Biochemist: The target is a RelE/StbE family addiction module toxin from Bacteroides: MKIQYDIEAKRQIGEIFKYGKMKFGVQTALKYKEKLREKISTLKQNPLIGNIEWLLTDEEHEYRFLLVKPYKIIYSIKGDIIRIHLFWHIHRNPDILKDYPIGVCEEVSPYGKM

The starting binder is an antibody Fv: VH: QVQLQESGPGLVKPSETLSLTCTVSGFSISNVNLHWVRQAPGKGLEWLGVILARGYKFYNTPFTSRLTISVDTSKNQFSLKLSSVTAADTAVYYCARADGTAMDHWGQGTLVTVSS VL: EIVLTQSPDFQSVTPKEKVTITCRASQSVDNSLHWYQQKPDQSPKLLIKHASILASGIPSRFSGSGSGTDFTLTINSLEAEDAATYYCQQVLQLPLTFGQGTKLEIK

Structure prediction before any mutation:
């Protein structure tokens, strides 16, 4: 199975790293980024290991999450592709999660490749 | 004004199907999550299931074989059917709205008694 | 399934006193916990969402705290109309579950 990141997820990884570097230093930020990548890579062996994100699930998509505190990692499965949609901070208002724009096309940016 | 109102028969015979309708007003049924919750006399609250704004449904585990939740958006109604009822299904039944996960508006409840 | 255990089951309280009710989850629910008030012969009413956020129209004498497994509902200066049964609810994972309830009566 192959892992793909949505545009929003790629942006959020960047923001998580930037915040972690500023707050805790580059070594801590790198360790956390690697922890996220390791946790996500476990999905290749067991794509259904994450809990169902019942708030987001519909007939076309079963959304699931992994927890690497303080973030929920929202993902779904399409064929042999595992799509990482977003990183949701657990202290962020959960009421707005259901309206969050999920599924923005990852192969297109307004500015092309940045 | 957001309102929810349960309706249906107050008495159901054992082995029959309990059928309830929740009529809503003051909001679009397709924009919110809609729950059924019940409360046996003198007991606590028991979550039965939800239909999401996107139409997907989840049922509490003991009810997966007996419970159907459905929606009629043209009538601003959603419904509960619980088959093969017994005396243990006697309860006040509530419909509730959630914008997200918190049930911020509830119907007044309707008592359903299962008795011969 | 996540079990929520409330404490106490019942409490008789004097008006204007501070009241605390606890809810303990069998596993972490982060902040995905809500509190409801149910007065006799009435529907439940949302009090606190997401462990600590006061619901619309709820008096400021109510507050919630906690995260993970241990949660507290506080009524800072109890009023007679607060006589009710109080329920916590977790919404992190299915099935959604309620605590068994805490009944408050006024002396």
């Amino acid at each position: 199975m192959k892992i793909q990141y949505d545009i929003e997820a790629k942006r959020q990884i960047g923001e998580i790293f930037k915040y972690g570097k500023m707050k805790f230093g580059v070594q801590t930020a790198l360790k956390y980024k690697e922890k996220l990548r390791e946790k996500i890579s476990t999905l290749k062996q067991n794509p259904l290991i994450g809990n169902i994100e019942w708030l987001l699930t519909d007939e076309e998509h079963e959304y699931r999450f992994l927890l690497v505190k303080p973030y929920k990692i929202i993902y779904s499965i399409k064929g042999d592709i595992i799509r990482i949609h977003l990183f949701w901070h657990i202290h962020r208002n959960p009421d707005i999660l259901k309206d969050y724009p999920i599924g923005v096309c990852e192969e297109v940016s307004p500015y092309g490749k940045m | 004004q957001v309102q929810l109102q349960e309706s249906g028969p107050g008495l159901v015979k054992p082995s029959e199907t309990l059928s309830l309708t929740c009529t809503v007003s003051g909001f679009s049924i397709s924009n919110v999550n809609l729950h059924w919750v019940r409360q046996a006399p003198g007991k606590g609250l028991e979550w039965l299931g939800v239909i999401l704004a996107r139409g997907y449904k989840f049922y509490n585990t003991p009810f997966t074989s007996r419970l159907t939740i459905s929606v009629d958006t043209s009538k601003n109604q959603f419904s509960l059917k619980l088959s093969s009822v017994t005396a243990a299904d006697t309860a006040v039944y509530y419909c509730a709205r959630a914008d997200g996960t918190a049930m911020d508006h509830w119907g007044q409840g309707t008592l359903v008694t299962v008795s011969s | 399934e996540i079990v929520l255990t409330q404490s106490p089951d019942f409490q008789s309280v004097t008006p204007k006193e501070k009241v605390t009710i606890t809810c303990r989850a069998s596993q972490s629910v982060d902040n995905s916990l809500h509190w409801y008030q149910q007065k006799p012969d009435q529907s439940p009413k949302l009090l606190i969402k997401h462990a600590s956020i006061l619901a619309s129209g709820i008096p400021s004498r109510f507050s919630g705290s906690g995260s993970g497994t241990d949660f507290t509902l506080t009524i800072n200066s109890l009023e007679a109309e607060d006589a009710a049964t109080y329920y916590c609810q977790q919404v992190l994972q299915l099935p959604l579950t309620f605590g068994q309830g805490t009944k408050l009566e006024i002396k």

Where is the site?

Structural biologist: It spans the target's loop residues between N51 and E59, strand residues including F65, and a partly helical stretch from I90 to Y100. HC and LC mark the binder's heavy and light chains, each numbered sequentially. All structures and outcomes here are computed, not measured. The template, our best design so far, is initially the starting Fv, which has no reliable pose.

Biochemist: Verdict on HC D99→K?

Structural biologist: Predicted to be detrimental. It reverses a charge in CDR-H3, but neither version is placed confidently, so contacts cannot explain the loss.

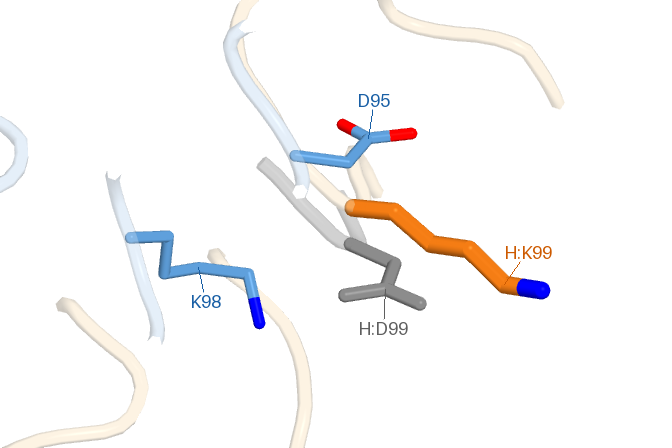
HC D99→K with target D95 and K98, showing the old side chain in gray, the new in orange and target residues in blue. In every panel, a dashed line is a polar contact in that particular model; a bond that most other predictions lack is treated as absent in the text.

Biochemist: Should HC F58→M with LC L96→V bind worse than the template?

Structural biologist: Yes, it is predicted to. CDR-H2 loses a ring and a CDR-L3 side chain shortens, but the pose stays uncertain and neither substitution can be blamed alone.

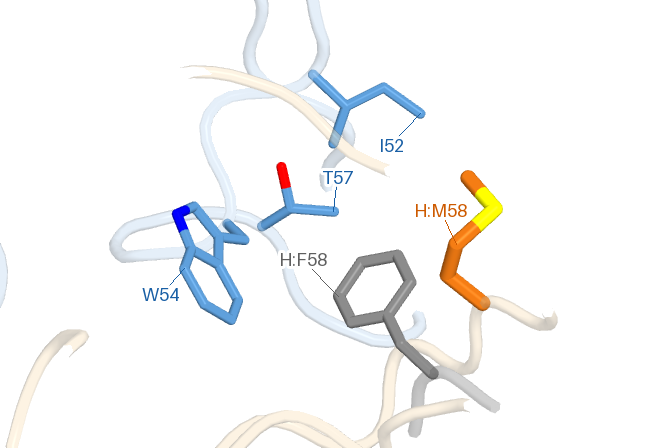
HC F58→M with target I52, W54 and T57.

Biochemist: Can LC L92→V out-bind the template?

Structural biologist: No, it falls short in the prediction. Valine trims this CDR-L3 side chain, though there is still no dependable pose to interpret.

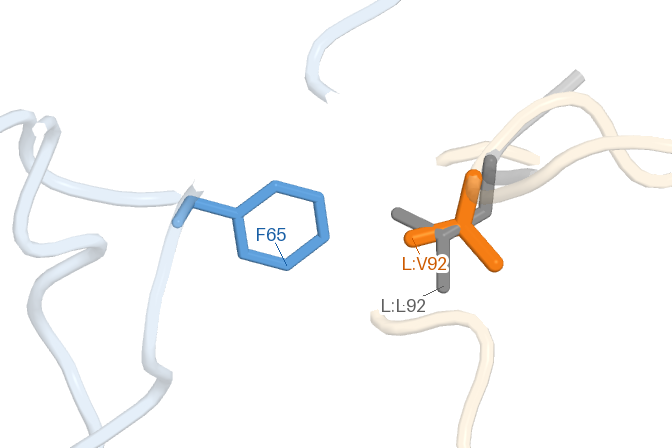
LC L92→V with target F65.

Biochemist: How is binding affected by HC Y56→K with LC Q93→V?

Structural biologist: Positively, as modelled, and this design becomes the template. A confident pose emerges, with HC K56 against target T57 and D58, and LC V93 against target N51. Lysine plausibly suits that acidic stretch, but the two contributions cannot be separated.

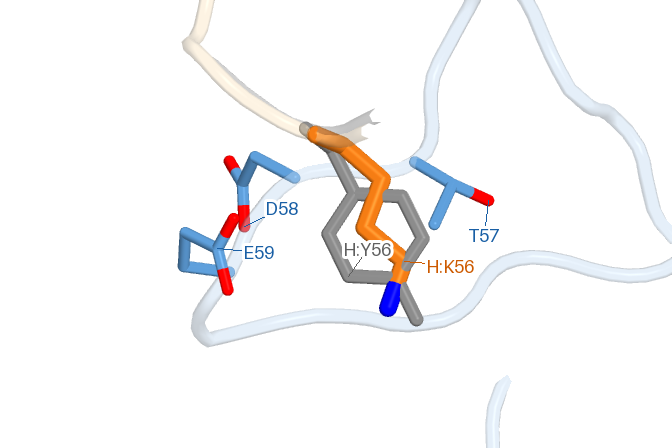
HC Y56→K with target T57, D58 and E59.

Biochemist: Does HC F58→Y improve complementarity?

Structural biologist: No, predicted binding worsens. Phenylalanine lies against target I52, W54 and T57, whereas tyrosine keeps only I52. The added hydroxyl may displace the ring from this largely nonpolar patch.

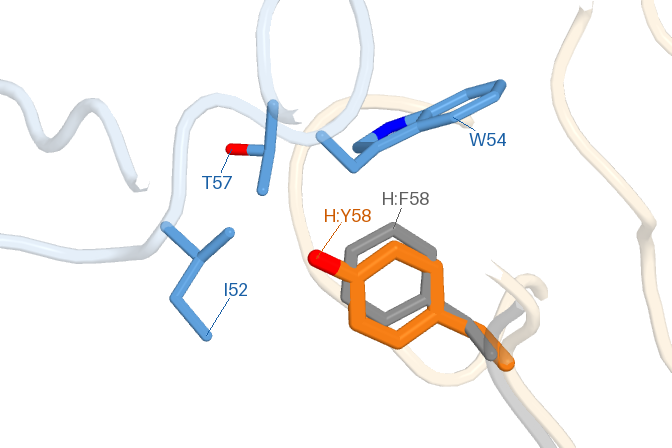
HC F58→Y with target I52, W54 and T57.

Biochemist: Your verdict on HC K56→R?

Structural biologist: Neutral in the prediction, so lysine stays. Both side chains rest on target T57 and D58, suggesting that either long, positive residue serves.

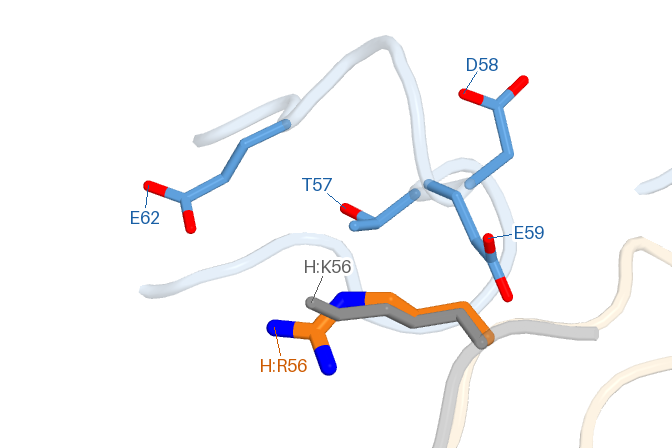
HC K56→R with target T57, D58, E59 and E62.

Biochemist: Should we expect weaker binding from HC R54→I with HC T101→F?

Structural biologist: Yes, it is predicted to be far weaker. In the template, HC R54 hydrogen-bonds to the backbone of target L56 and K98 and touches D58, while HC T101 sits against target W54 and L55. The new design has no reliable pose. Lost hydrogen bonds, crowding by the ring, or both could be responsible.

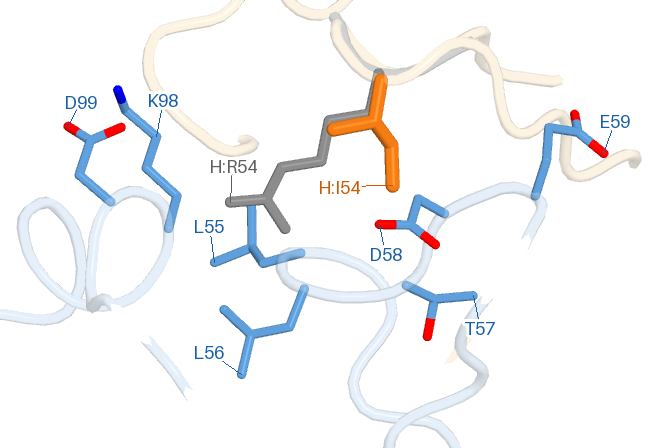
HC R54→I laid onto the template's pose, with target residues including L56, D58 and K98.

Biochemist: Can HC G100→Y beat the template?

Structural biologist: No, its computed binding falls short. This CDR-H3 glycine only grazes target L55, D95 and K98, and with tyrosine the pose becomes uncertain. The loop may need glycine's small size or flexibility.

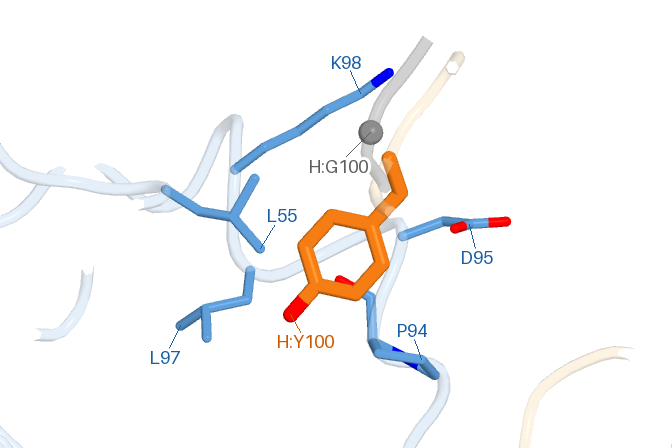
HC G100→Y with target residues including L55, D95 and K98.

Biochemist: How does HC F58→R affect binding?

Structural biologist: Very negatively, in the prediction. The ring's contacts with target I52, W54 and T57 give way to an unsettled pose. A charge probably suits this patch even less than tyrosine's hydroxyl does.

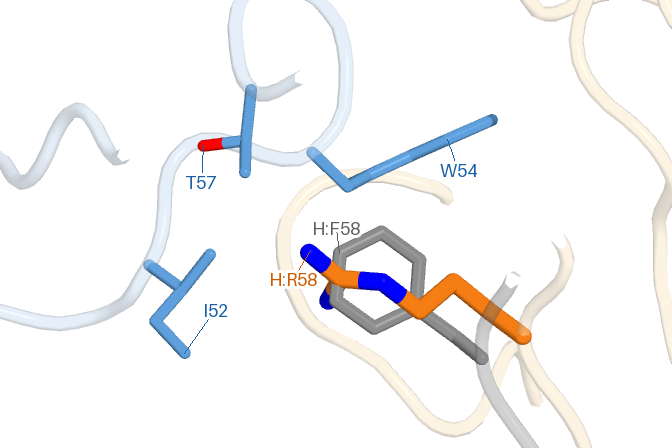
HC F58→R with target I52, W54 and T57.

Biochemist: Does HC N33→F improve the fit?

Structural biologist: Yes, modelled binding improves, and the substitution joins the template. In CDR-H1, asparagine merely brushes target W54 and L55, while phenylalanine presses against both and against K98. The added nonpolar packing apparently outweighs losses elsewhere: HC H35 and HC L52 leave target W54, and HC R54 stops resting on target D58.

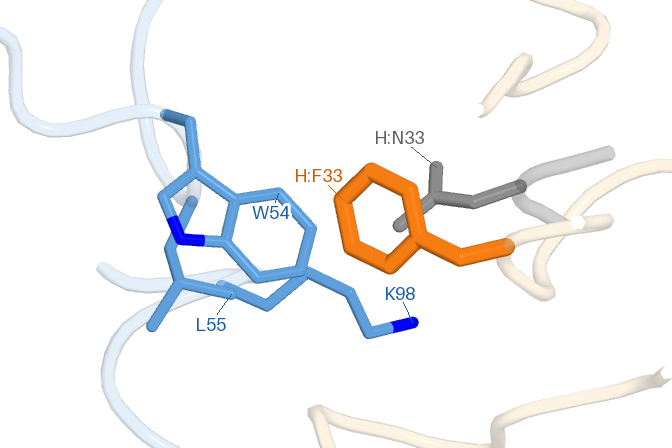
HC N33→F with target W54, L55 and K98.

Biochemist: And the verdict on HC L52→N?

Structural biologist: Predicted to be beneficial, so it is carried forward. Leucine has no consistent target contact in this template, whereas asparagine hydrogen-bonds to the backbone of target W54 and T57. HC H35 and HC V50 also gain contact with target W54, and HC R54 bonds to the backbone of target L56. The short amide seems to secure CDR-H2 against the target loop.

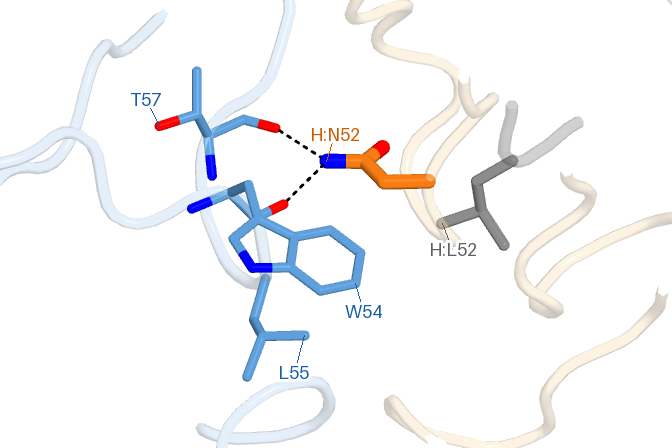
HC L52→N with target W54, L55 and T57.

Biochemist: Should LC L94→P bind worse than that template?

Structural biologist: Yes, far worse by prediction. Proline touches target W54 as leucine does, but HC H35 loses that tryptophan, HC D99 loses its salt bridge to target K98, and LC H50 its hydrogen bond to target D95. Proline's constrained backbone may reshape CDR-L3 and shift the whole interface.

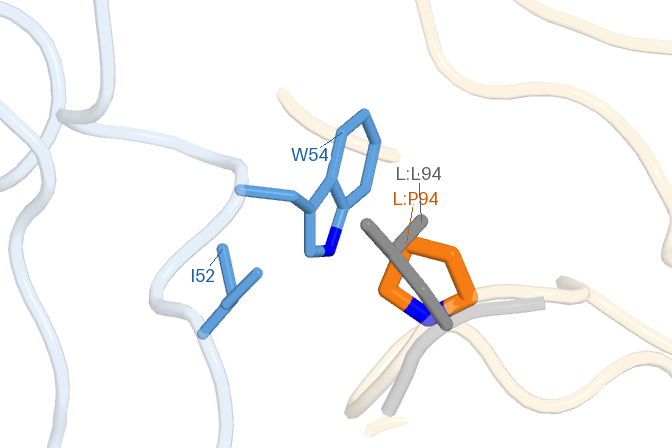
LC L94→P with target I52 and W54.

Biochemist: Can LC L92→Y out-bind the template?

Structural biologist: No, it is expected to bind less well. Both residues lie against target F65, so the contacts leave the drop unexplained.

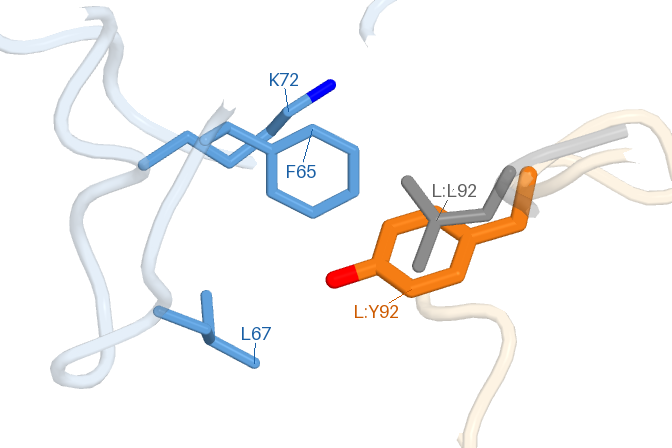
LC L92→Y with target F65, L67 and K72.

Biochemist: How is binding affected by LC D30→G?

Structural biologist: Hardly at all, as computed, and the template stands. The CDR-L1 aspartate rests on target I90, while glycine only skims I90 and H91. LC N31 gains target H91 and LC L92 gains target K72, but HC R54 loses its hydrogen bond to the target's Y100 backbone, and HC D99 its salt bridge to target K98. These changes may cancel.

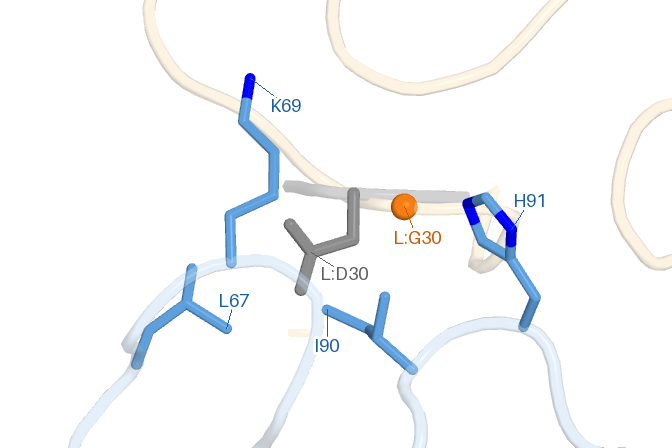
LC D30→G with target L67, K69, I90 and H91.

Biochemist: Does HC V50→I improve complementarity?

Structural biologist: No, predicted binding is essentially unchanged, so valine remains. Either residue meets target W54, but with isoleucine HC H35 loses its contact there, perhaps through competition for space.

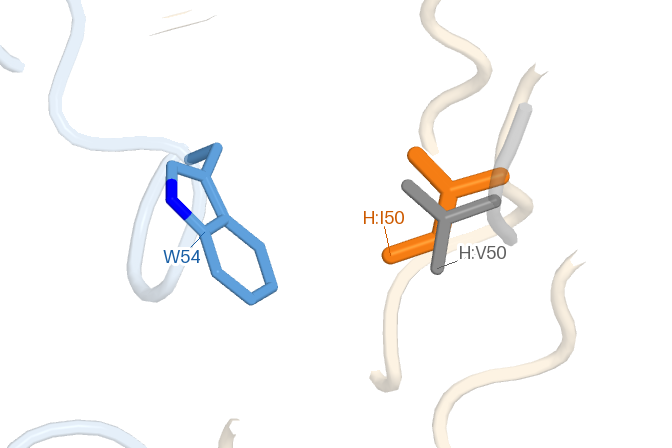
HC V50→I with target W54.

Biochemist: Which design is best overall?

Structural biologist: The one carrying HC N33→F, HC L52→N, HC Y56→K and LC Q93→V. It has a confident interface and is predicted to bind far better than the start: VH: QVQLQESGPGLVKPSETLSLTCTVSGFSISNVFLHWVRQAPGKGLEWLGVINARGKKFYNTPFTSRLTISVDTSKNQFSLKLSSVTAADTAVYYCARADGTAMDHWGQGTLVTVSS VL: EIVLTQSPDFQSVTPKEKVTITCRASQSVDNSLHWYQQKPDQSPKLLIKHASILASGIPSRFSGSGSGTDFTLTINSLEAEDAATYYCQQVLVLPLTFGQGTKLEIK

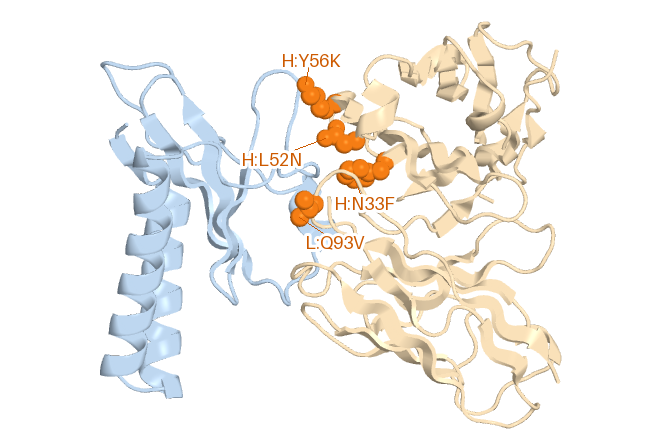
The final complex, with the target pale blue, the binder pale orange and side chains that differ from the start as orange spheres.

Biochemist: What does this target want from a binder?

Structural biologist: The predictions favor a mostly nonpolar cradle for target W54, built from HC F33, H35, V50, F58 and T101 with LC L94 and L96. Phenylalanine is the best residue tried at HC 33 and HC 58. Beside that cradle, they favor hydrogen bonds to the target's backbone from HC N52 and R54. Charges are matched as well: in the final model, HC R54 pairs with target D58, HC K56 with target E59, and HC D99 with target K98.

Arginine at HC 56, isoleucine at HC 50 and glycine at LC 30 appear tolerated without gain. The predictions argue against a hydroxyl or positive charge at HC 58, tyrosine at HC 100 or LC 92, proline at LC 94, and combining isoleucine at HC 54 with phenylalanine at HC 101.